# Substitutions in a minibinder against a bacterial DUF4265 domain-containing protein

Target sequence: MNKMKKDKHIKVLFHLEQDEDGYPPFSIEGLWCKKASNDTYIVDNVPFYTYGISLGDEICVTEEDGEYHFQSIVNPSGNSTLRVHFNDKRMQMVRDKLLDMGCKVEISNLPSFVSINVPQEVSLKVVEDVLTNMQKECDSLAYEHGVVRQNIS

Starting minibinder, 77 residues: RHYLVSPGSHLFEPVDEDLTEEEIGRIVARRLRLNLEVFRELREAKGAENMSPEEFEEFMREYRREVRRRRRERARQ

Backbone model:
Amino acid sequence: MNKMKKDKHIKVLFHLEQDEDGYPPFSIEGLWCKKASNDTYIVDNVPFYTYGISLGDEICVTEEDGEYHFQSIVNPSGNSTLRVHFNDKRMQMVRDKLLDMGCKVEISNLPSFVSINVPQEVSLKVVEDVLTNMQKECDSLAYEHGVVRQNIS
Amino acid sequence: RHYLVSPGSHLFEPVDEDLTEEEIGRIVARRLRLNLEVFRELREAKGAENMSPEEFEEFMREYRREVRRRRRERARQ
């Protein structure tokens, strides 16, 4: 068996607090995490709704009733998270451009909504400029920061 | 597996099971547009060339307060 099949992935439940407007519209986001060391795990998904968490974060969890729950970050990664909503077929062009730059893109069950991992070696400013330029062509594009792990200029 | 492009790799528990995917999409679109608008306005007003991750977290707290204030003002109309 290869290393990936032997990885001890678990689904860690991230409990989401809704603001007074009811956002996010989900109470839990489950993220795949893989075992790191001594009761810690590495986040292996790019979050869609959770704030303050990015791909590659080392976290600790608690187990209650056979479920694993996020407790805290032990060692933050250098990765940043963006989310993009763009209900337009040109979303494919946005995804392709970001992949070419070295980002990772995850697709939700909503085709208009993607999460983006911006690794430390990819300038967050340049990624945001790409998104802003596309928004100028079609103002329905919007994005947000899930967490920032590099300077913003 | 490390591609994580399948919807089945994420788990989402909705707060309202009656919302359709289309309705959730509109909710997301509306919030991200508001978030971006407020972010840009506060970023412009701050005038900073760079923000460290720590400064960004404080900025995000100010941003959330401003979003709440604008929502409350609209509710009074």
């Amino acid at each position: 068996m290869n290393k990936m099949k032997k990885d001890k992935h678990i689904k860690v439940l991230f409990h989401l607090e809704q603001d007074e407007d009811g956002y996010p519209p989900f109470s839990i986001e489950g993220l795949w995490c893989k075992k790191a060391s001594n009761d810690t795990y590495i986040v292996d998904n790019v979050p869609f709704y959770t704030y303050g968490i990015s791909l590659g974060d080392e976290i600790c969890v608690t187990e209650e009733d056979g479920e694993y729950h996020f407790q805290s970050i032990v060692n933050p990664s250098g990765n940043s998270t963006l989310r993009v909503h763009f209900n337009d077929k040109r979303m494919q062009m946005v995804r392709d451009k970001l992949l070419d730059m070295g980002c990772k893109v995850e697709i939700s069950n909503l085709p208009s909504f993607v999460s983006i991992n911006v690794p430390q070696e990819v300038s967050l400013k340049v990624v945001e400029d790409v998104l802003t330029n596309m928004q100028k062509e079609c103002d329905s594009l919007a994005y947000e920061h899930g967490v920032v792990r590099q300077n913003i200029s | 597996r490390h591609y994580l492009v399948s919807p089945g790799s994420h788990l989402f528990e909705p707060v309202d099971e009656d919302l359709t995917e289309e309705e959730i999409g509109r909710i997301v679109a509306r919030r991200l547009r508001l978030n971006l608008e407020v972010f840009r306005e506060l970023r412009e007003a701050k005038g900073a060339e760079n923000m460290s991750p720590e400064e960004f977290e404080e900025f995000m707290r100010e941003y959330r307060r401003e979003v709440r204030r604008r929502r409350r003002e609209r509710a009074r109309q």

The binder's second strand pairs with the target strand around Ser27 to Gly30. Its first helix lies across target Phe26, His85 and Tyr143, and its second reaches from the target's tail near Ile152 to an acidic loop, Asp19 to Asp21.

Nothing here is measured in a laboratory: the structures and the effect of each substitution come from computation. Each step modifies the incumbent, the best design so far, and is compared with it.

## Step 1: proline 14 to asparagine

Binder Pro14, in the second strand, rests against target Phe26. What does polar asparagine do here?

Prediction: No real change, so Pro14 stays. Asn14 only grazes target Pro25 and Phe26, suggesting that the proline contact contributes little.

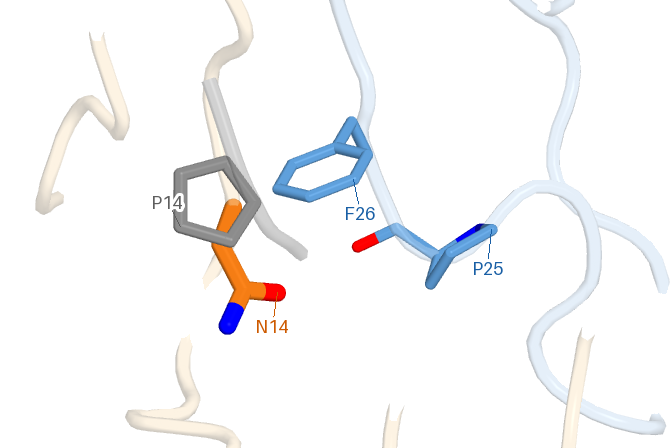
Proline 14 to asparagine beside Pro25 and Phe26, with the old side chain gray, the new one orange and target residues blue. These views use one predicted model apiece and draw its polar contacts as dashes; the discussion ignores those that don't recur across predictions.

## Step 2: leucine 4 to asparagine

In the binder's first strand, Leu4 touches target Glu106. How does a polar residue of similar size compare?

Prediction: The designs rank about equally, and the incumbent stands. Asn4 finds no steady partner, so leucine's contact seems dispensable in this design.

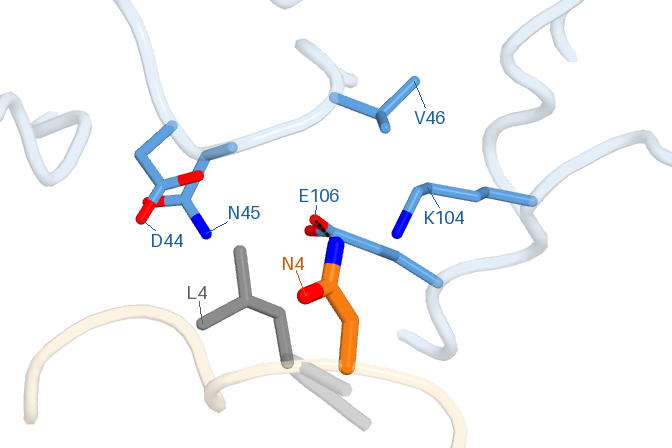
Leucine 4 to asparagine, with target Asn45, Lys104 and Glu106.

## Step 3: arginine 71 to alanine

Arg71, in the binder's second helix, forms a salt bridge with target Asp21. What follows from trimming it to a methyl group?

Prediction: A gain, making this variant the incumbent. Ala71 still touches Asp21, without the salt bridge. Binder Asn35 now hydrogen-bonds to target Tyr51, while binder Arg64 and Arg72 pack against target Tyr51 and Glu20, respectively. Less bulk may let the helices settle more favorably, outweighing the lost charge pair.

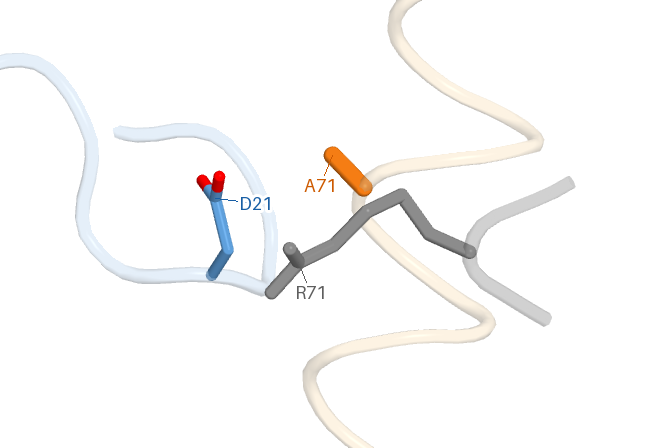
Arginine 71 to alanine beside target Asp21, with the old binder overlaid on the new pose.

## Step 4: leucine 11 to isoleucine

Binder Leu11 touches target Lys11 and pairs its backbone with target Gly30. Does isoleucine, a common strand residue, make a difference?

Prediction: Essentially none, and leucine remains. Ile11 keeps both interactions; the strand pairing probably depends little on which isomer is present.

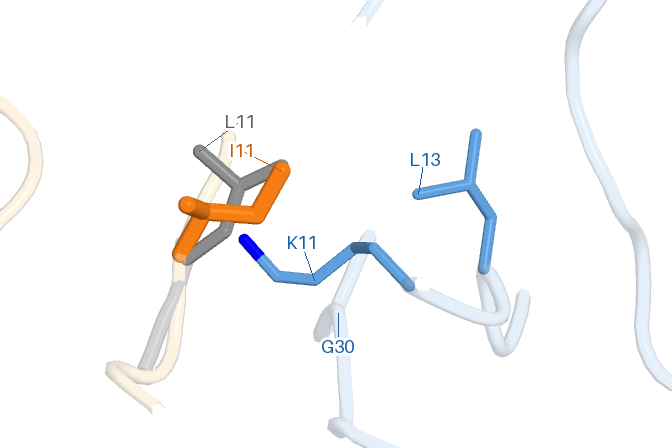
Leucine 11 to isoleucine, with target Lys11, Leu13 and Gly30.

## Step 5: phenylalanine 56 to isoleucine

Phe56, early in the binder's second helix, lies against target Val148 and Ile152. How does a smaller, branched hydrophobic residue fare?

Prediction: The substitution brings a gain and joins Ala71 in the incumbent. Ile56 keeps Val148 and trades Ile152 for target Gln150 and Asn151. Binder Phe39 also reaches Val148, although binder Val28 and Leu32 lose some packing. The target's tail may fit better around a compact side chain than around a ring.

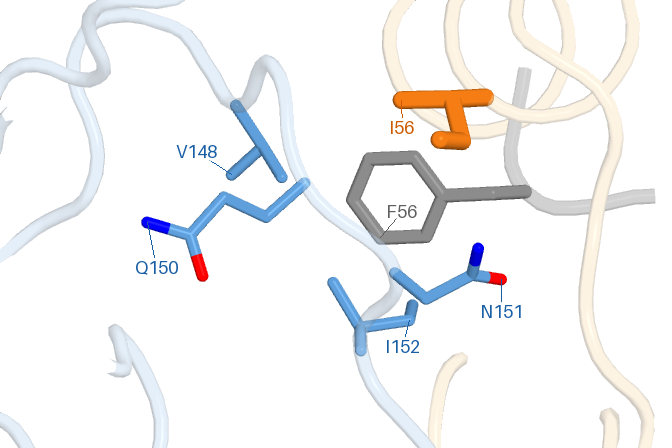
Phenylalanine 56 to isoleucine among target Val148, Gln150, Asn151 and Ile152.

## Step 6: asparagine 50 to glutamate

Asn50, in the loop between the binder's helices, contacts target Asn151. What does a negative charge do there?

Prediction: Neither a gain nor a loss, so Asn50 stays. Glu50 meets the same neighbor and forms no salt bridge, which may explain the indifference.

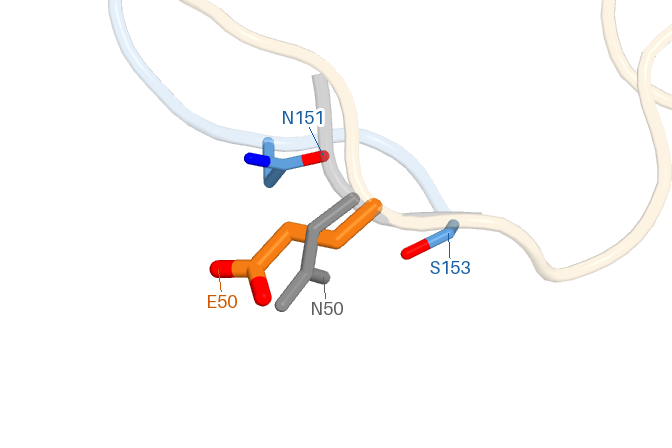
Asparagine 50 to glutamate near target Asn151 and Ser153.

## Step 7: leucine 11 to isoleucine, with Ile56 present

Binder Leu11 still shares a backbone hydrogen bond with target Gly30. Does isoleucine behave differently in the current incumbent?

Prediction: Again the result is level, and leucine is retained. Ile11 preserves the bond and adds contact with target Lys11, apparently to little effect.

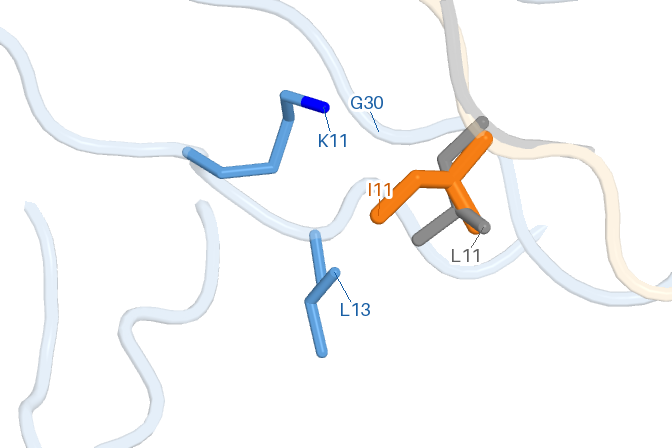
Leucine 11 to isoleucine beside target Lys11, Leu13 and Gly30.

## Step 8: valine 15 to leucine

Binder Val15, in a loop, nestles among target Gln18, Pro25, Phe26 and Ser27, its backbone hydrogen-bonded to that of Pro25. What does an extra carbon do?

Prediction: Little changes, and valine stays. Leu15 keeps all these interactions, so the site seems to accept the extra bulk without rewarding it.

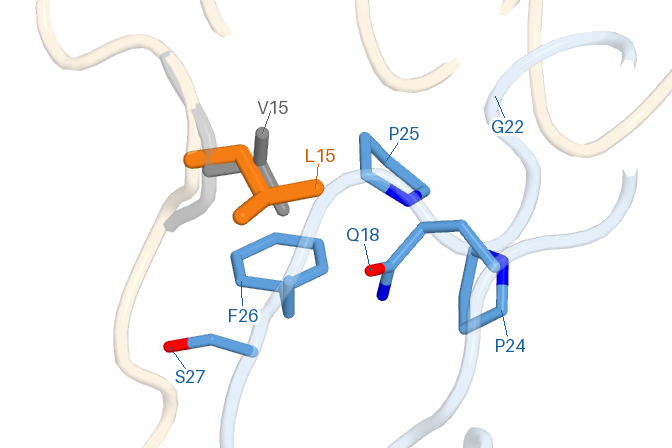
Valine 15 to leucine, with target Gln18, Pro25, Phe26 and Ser27.

## Step 9: valine 5 to arginine

Val5, in the binder's first strand, touches target Glu106. What happens with a positive charge near this acid?

Prediction: The effect is neutral, leaving the incumbent in place. Arg5 lies against target Ile107 instead of pairing with Glu106. A nearby opposite charge does not guarantee a salt bridge.

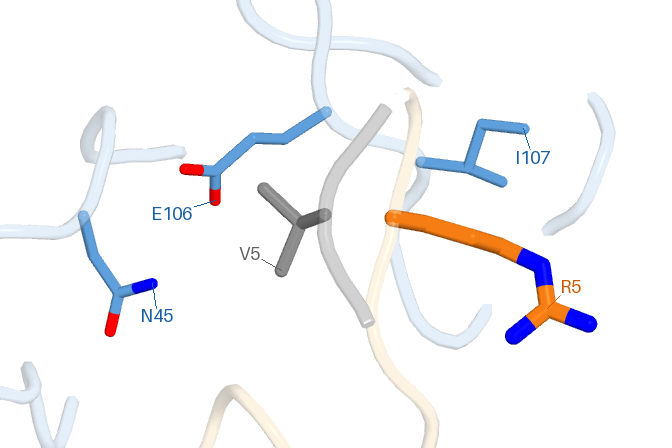
Valine 5 to arginine near target Asn45, Glu106 and Ile107.

## Step 10: serine 9 to valine

Ser9 opens the binder's second strand, hydrogen-bonding through its backbone to target Lys11 and Trp32. How does branched, nonpolar valine compare?

Prediction: It does about as well and is not adopted. Both bonds persist, presumably because neither needs serine's hydroxyl. A salt bridge also appears between binder Arg72 and target Glu20, without evident benefit.

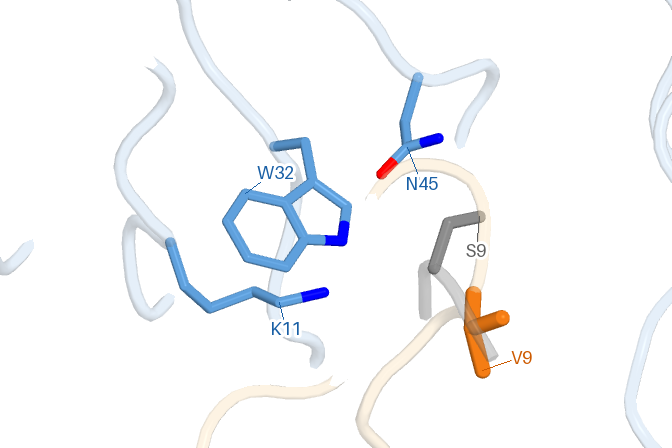
Serine 9 to valine, with target Lys11, Trp32 and Asn45.

## Step 11: arginine 76 to tyrosine

Near the binder's C-terminus, Arg76 forms a salt bridge with target Glu20. What if an uncharged aromatic residue replaces it?

Prediction: No appreciable shift, and Arg76 remains. Tyr76 merely brushes Glu20, suggesting that this peripheral charge pair carries little weight.

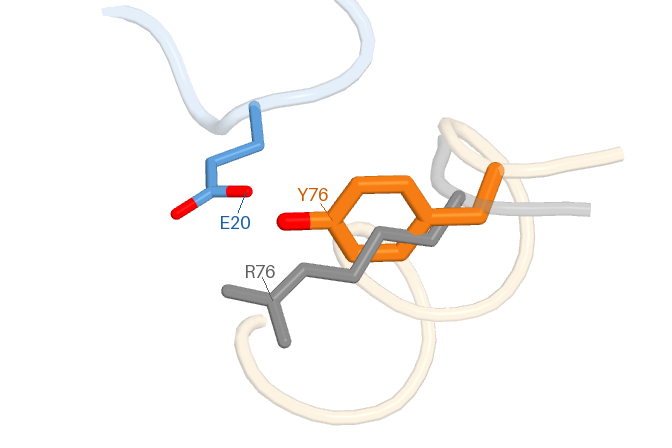
Arginine 76 to tyrosine beside target Glu20.

## Step 12: isoleucine 24 to tyrosine

Ile24, in the binder's first helix, sits against target Phe26 and Leu110. How does this hydrophobic patch respond to a ring?

Prediction: The variant roughly ties and is set aside. Tyr24 keeps both partners and adds target Pro25, while binder Ala71 and Ala75 lose touch with target Asp21. These shifts may offset each other.

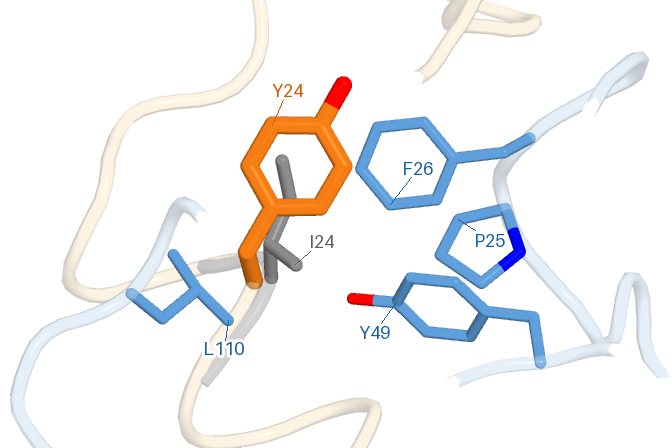
Isoleucine 24 to tyrosine among target Pro25, Phe26, Tyr49 and Leu110.

## Step 13: arginine 72 to lysine

Binder Arg72, in the second helix, leans on target Glu20. Does the type of positive group matter?

Prediction: Not noticeably, so arginine stays. Lys72 makes the same contact, as seems reasonable for another long, basic side chain.

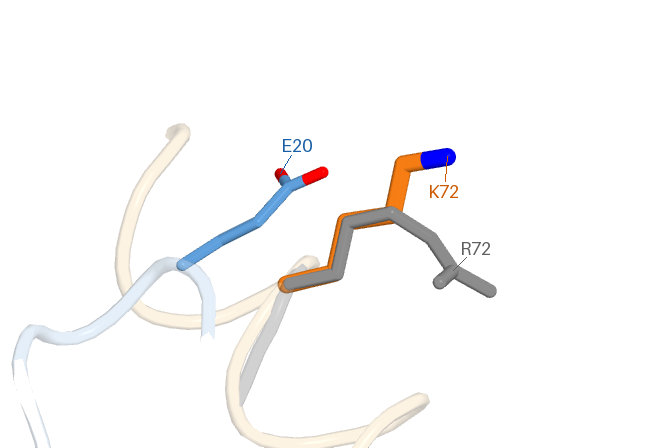
Arginine 72 to lysine beside target Glu20.

## Step 14: asparagine 50 to arginine

Binder Asn50 still touches target Asn151. What does a positive charge do in this loop?

Prediction: The ranking holds steady, and Asn50 is kept. Arg50 retains the contact, as glutamate does, so charge appears unimportant here.

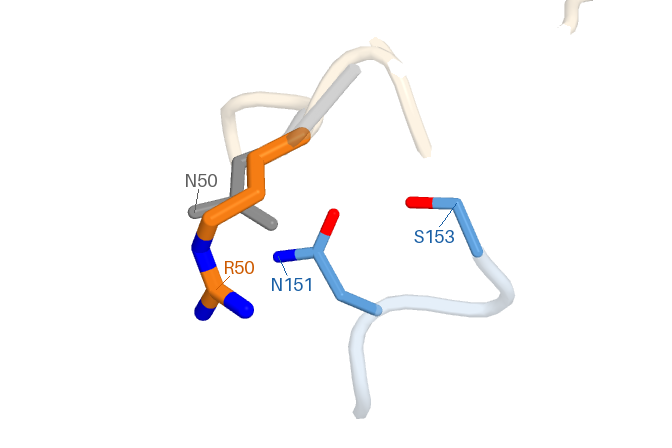
Asparagine 50 to arginine near target Asn151 and Ser153.

## Step 15: serine 9 to glycine

The backbone of binder Ser9 bonds to target Lys11 and Trp32. What happens with no side chain at all?

Prediction: Glycine yields a gain and enters the incumbent. Gly9 keeps only the Lys11 bond, and binder His10 loses hydrogen bonds to target Glu29 and Glu106. Meanwhile, binder Tyr3 moves from target Leu99 to Ile28, and binder Leu4 meets target Phe26 and Asn109. Glycine allows backbone angles that are difficult for serine and valine, which may let the binder's N-terminal segment repack.

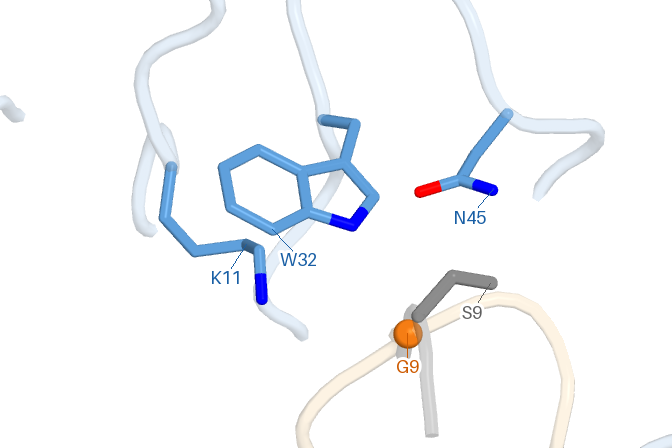
Serine 9 to glycine, with target Lys11, Trp32 and Asn45.

## Step 16: arginine 64 to tryptophan

Arg64, midway along the binder's second helix, rests on target Tyr51. How does a broad aromatic ring compare?

Prediction: About even, so the incumbent stands. Trp64 keeps Tyr51 and adds target Gly52, while binder Ala71 leaves target Asp21. Either large side chain may cover the tyrosine adequately.

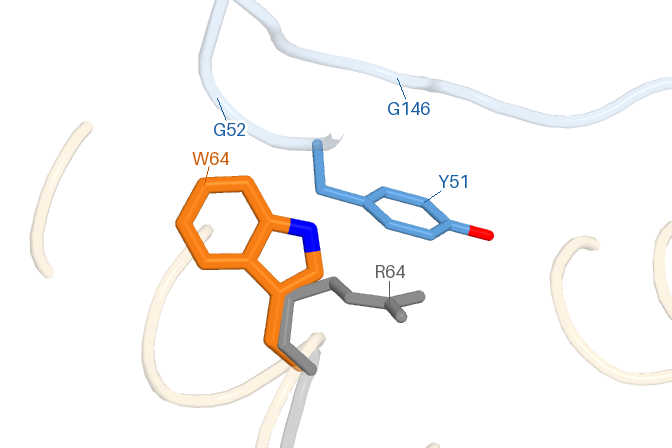
Arginine 64 to tryptophan near target Tyr51, Gly52 and Gly146.

## The resulting design

The best design is that of step 15, combining arginine 71 to alanine, phenylalanine 56 to isoleucine and serine 9 to glycine. It shows a large predicted gain over the start, and its interface is modelled with confidence.

Final sequence: RHYLVSPGGHLFEPVDEDLTEEEIGRIVARRLRLNLEVFRELREAKGAENMSPEEIEEFMREYRREVRRRARERARQ

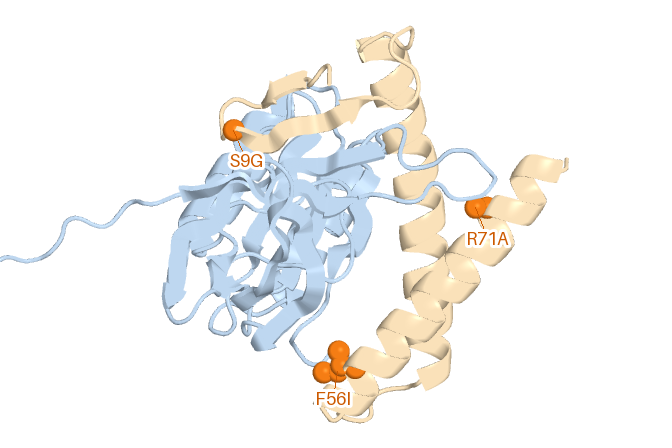
The whole final complex, with the target pale blue, the binder pale orange and side chains that differ from the start as orange spheres.

## What this target wants from a binder

The predictions favor a strand and adjoining loop whose backbone, at binder positions 11, 13 and 15, pairs with the target between Pro25 and Gly30. Binder Phe12, Ile24, Val28 and Leu32 supply hydrophobic packing, while binder Arg31 pairs with target Asp19 and Asp21, and binder Asn35 and Arg40 add hydrogen bonds. Of these side chains only Ile24 is varied, so the others' importance is inferred from the modelled structure.

Smaller residues are favored at three binder positions: glycine at 9, where the pairing strand begins; compact, hydrophobic isoleucine at 56, against the target's tail; and alanine at 71, beside the acidic loop. The predictions argue against keeping phenylalanine at 56 or arginine at 71. They give no reason to add bulk at 15, 24 or 64, or charge at 5 or 50. For this target, the modelled fit of the whole binder appears to matter more than an extra local contact or salt bridge.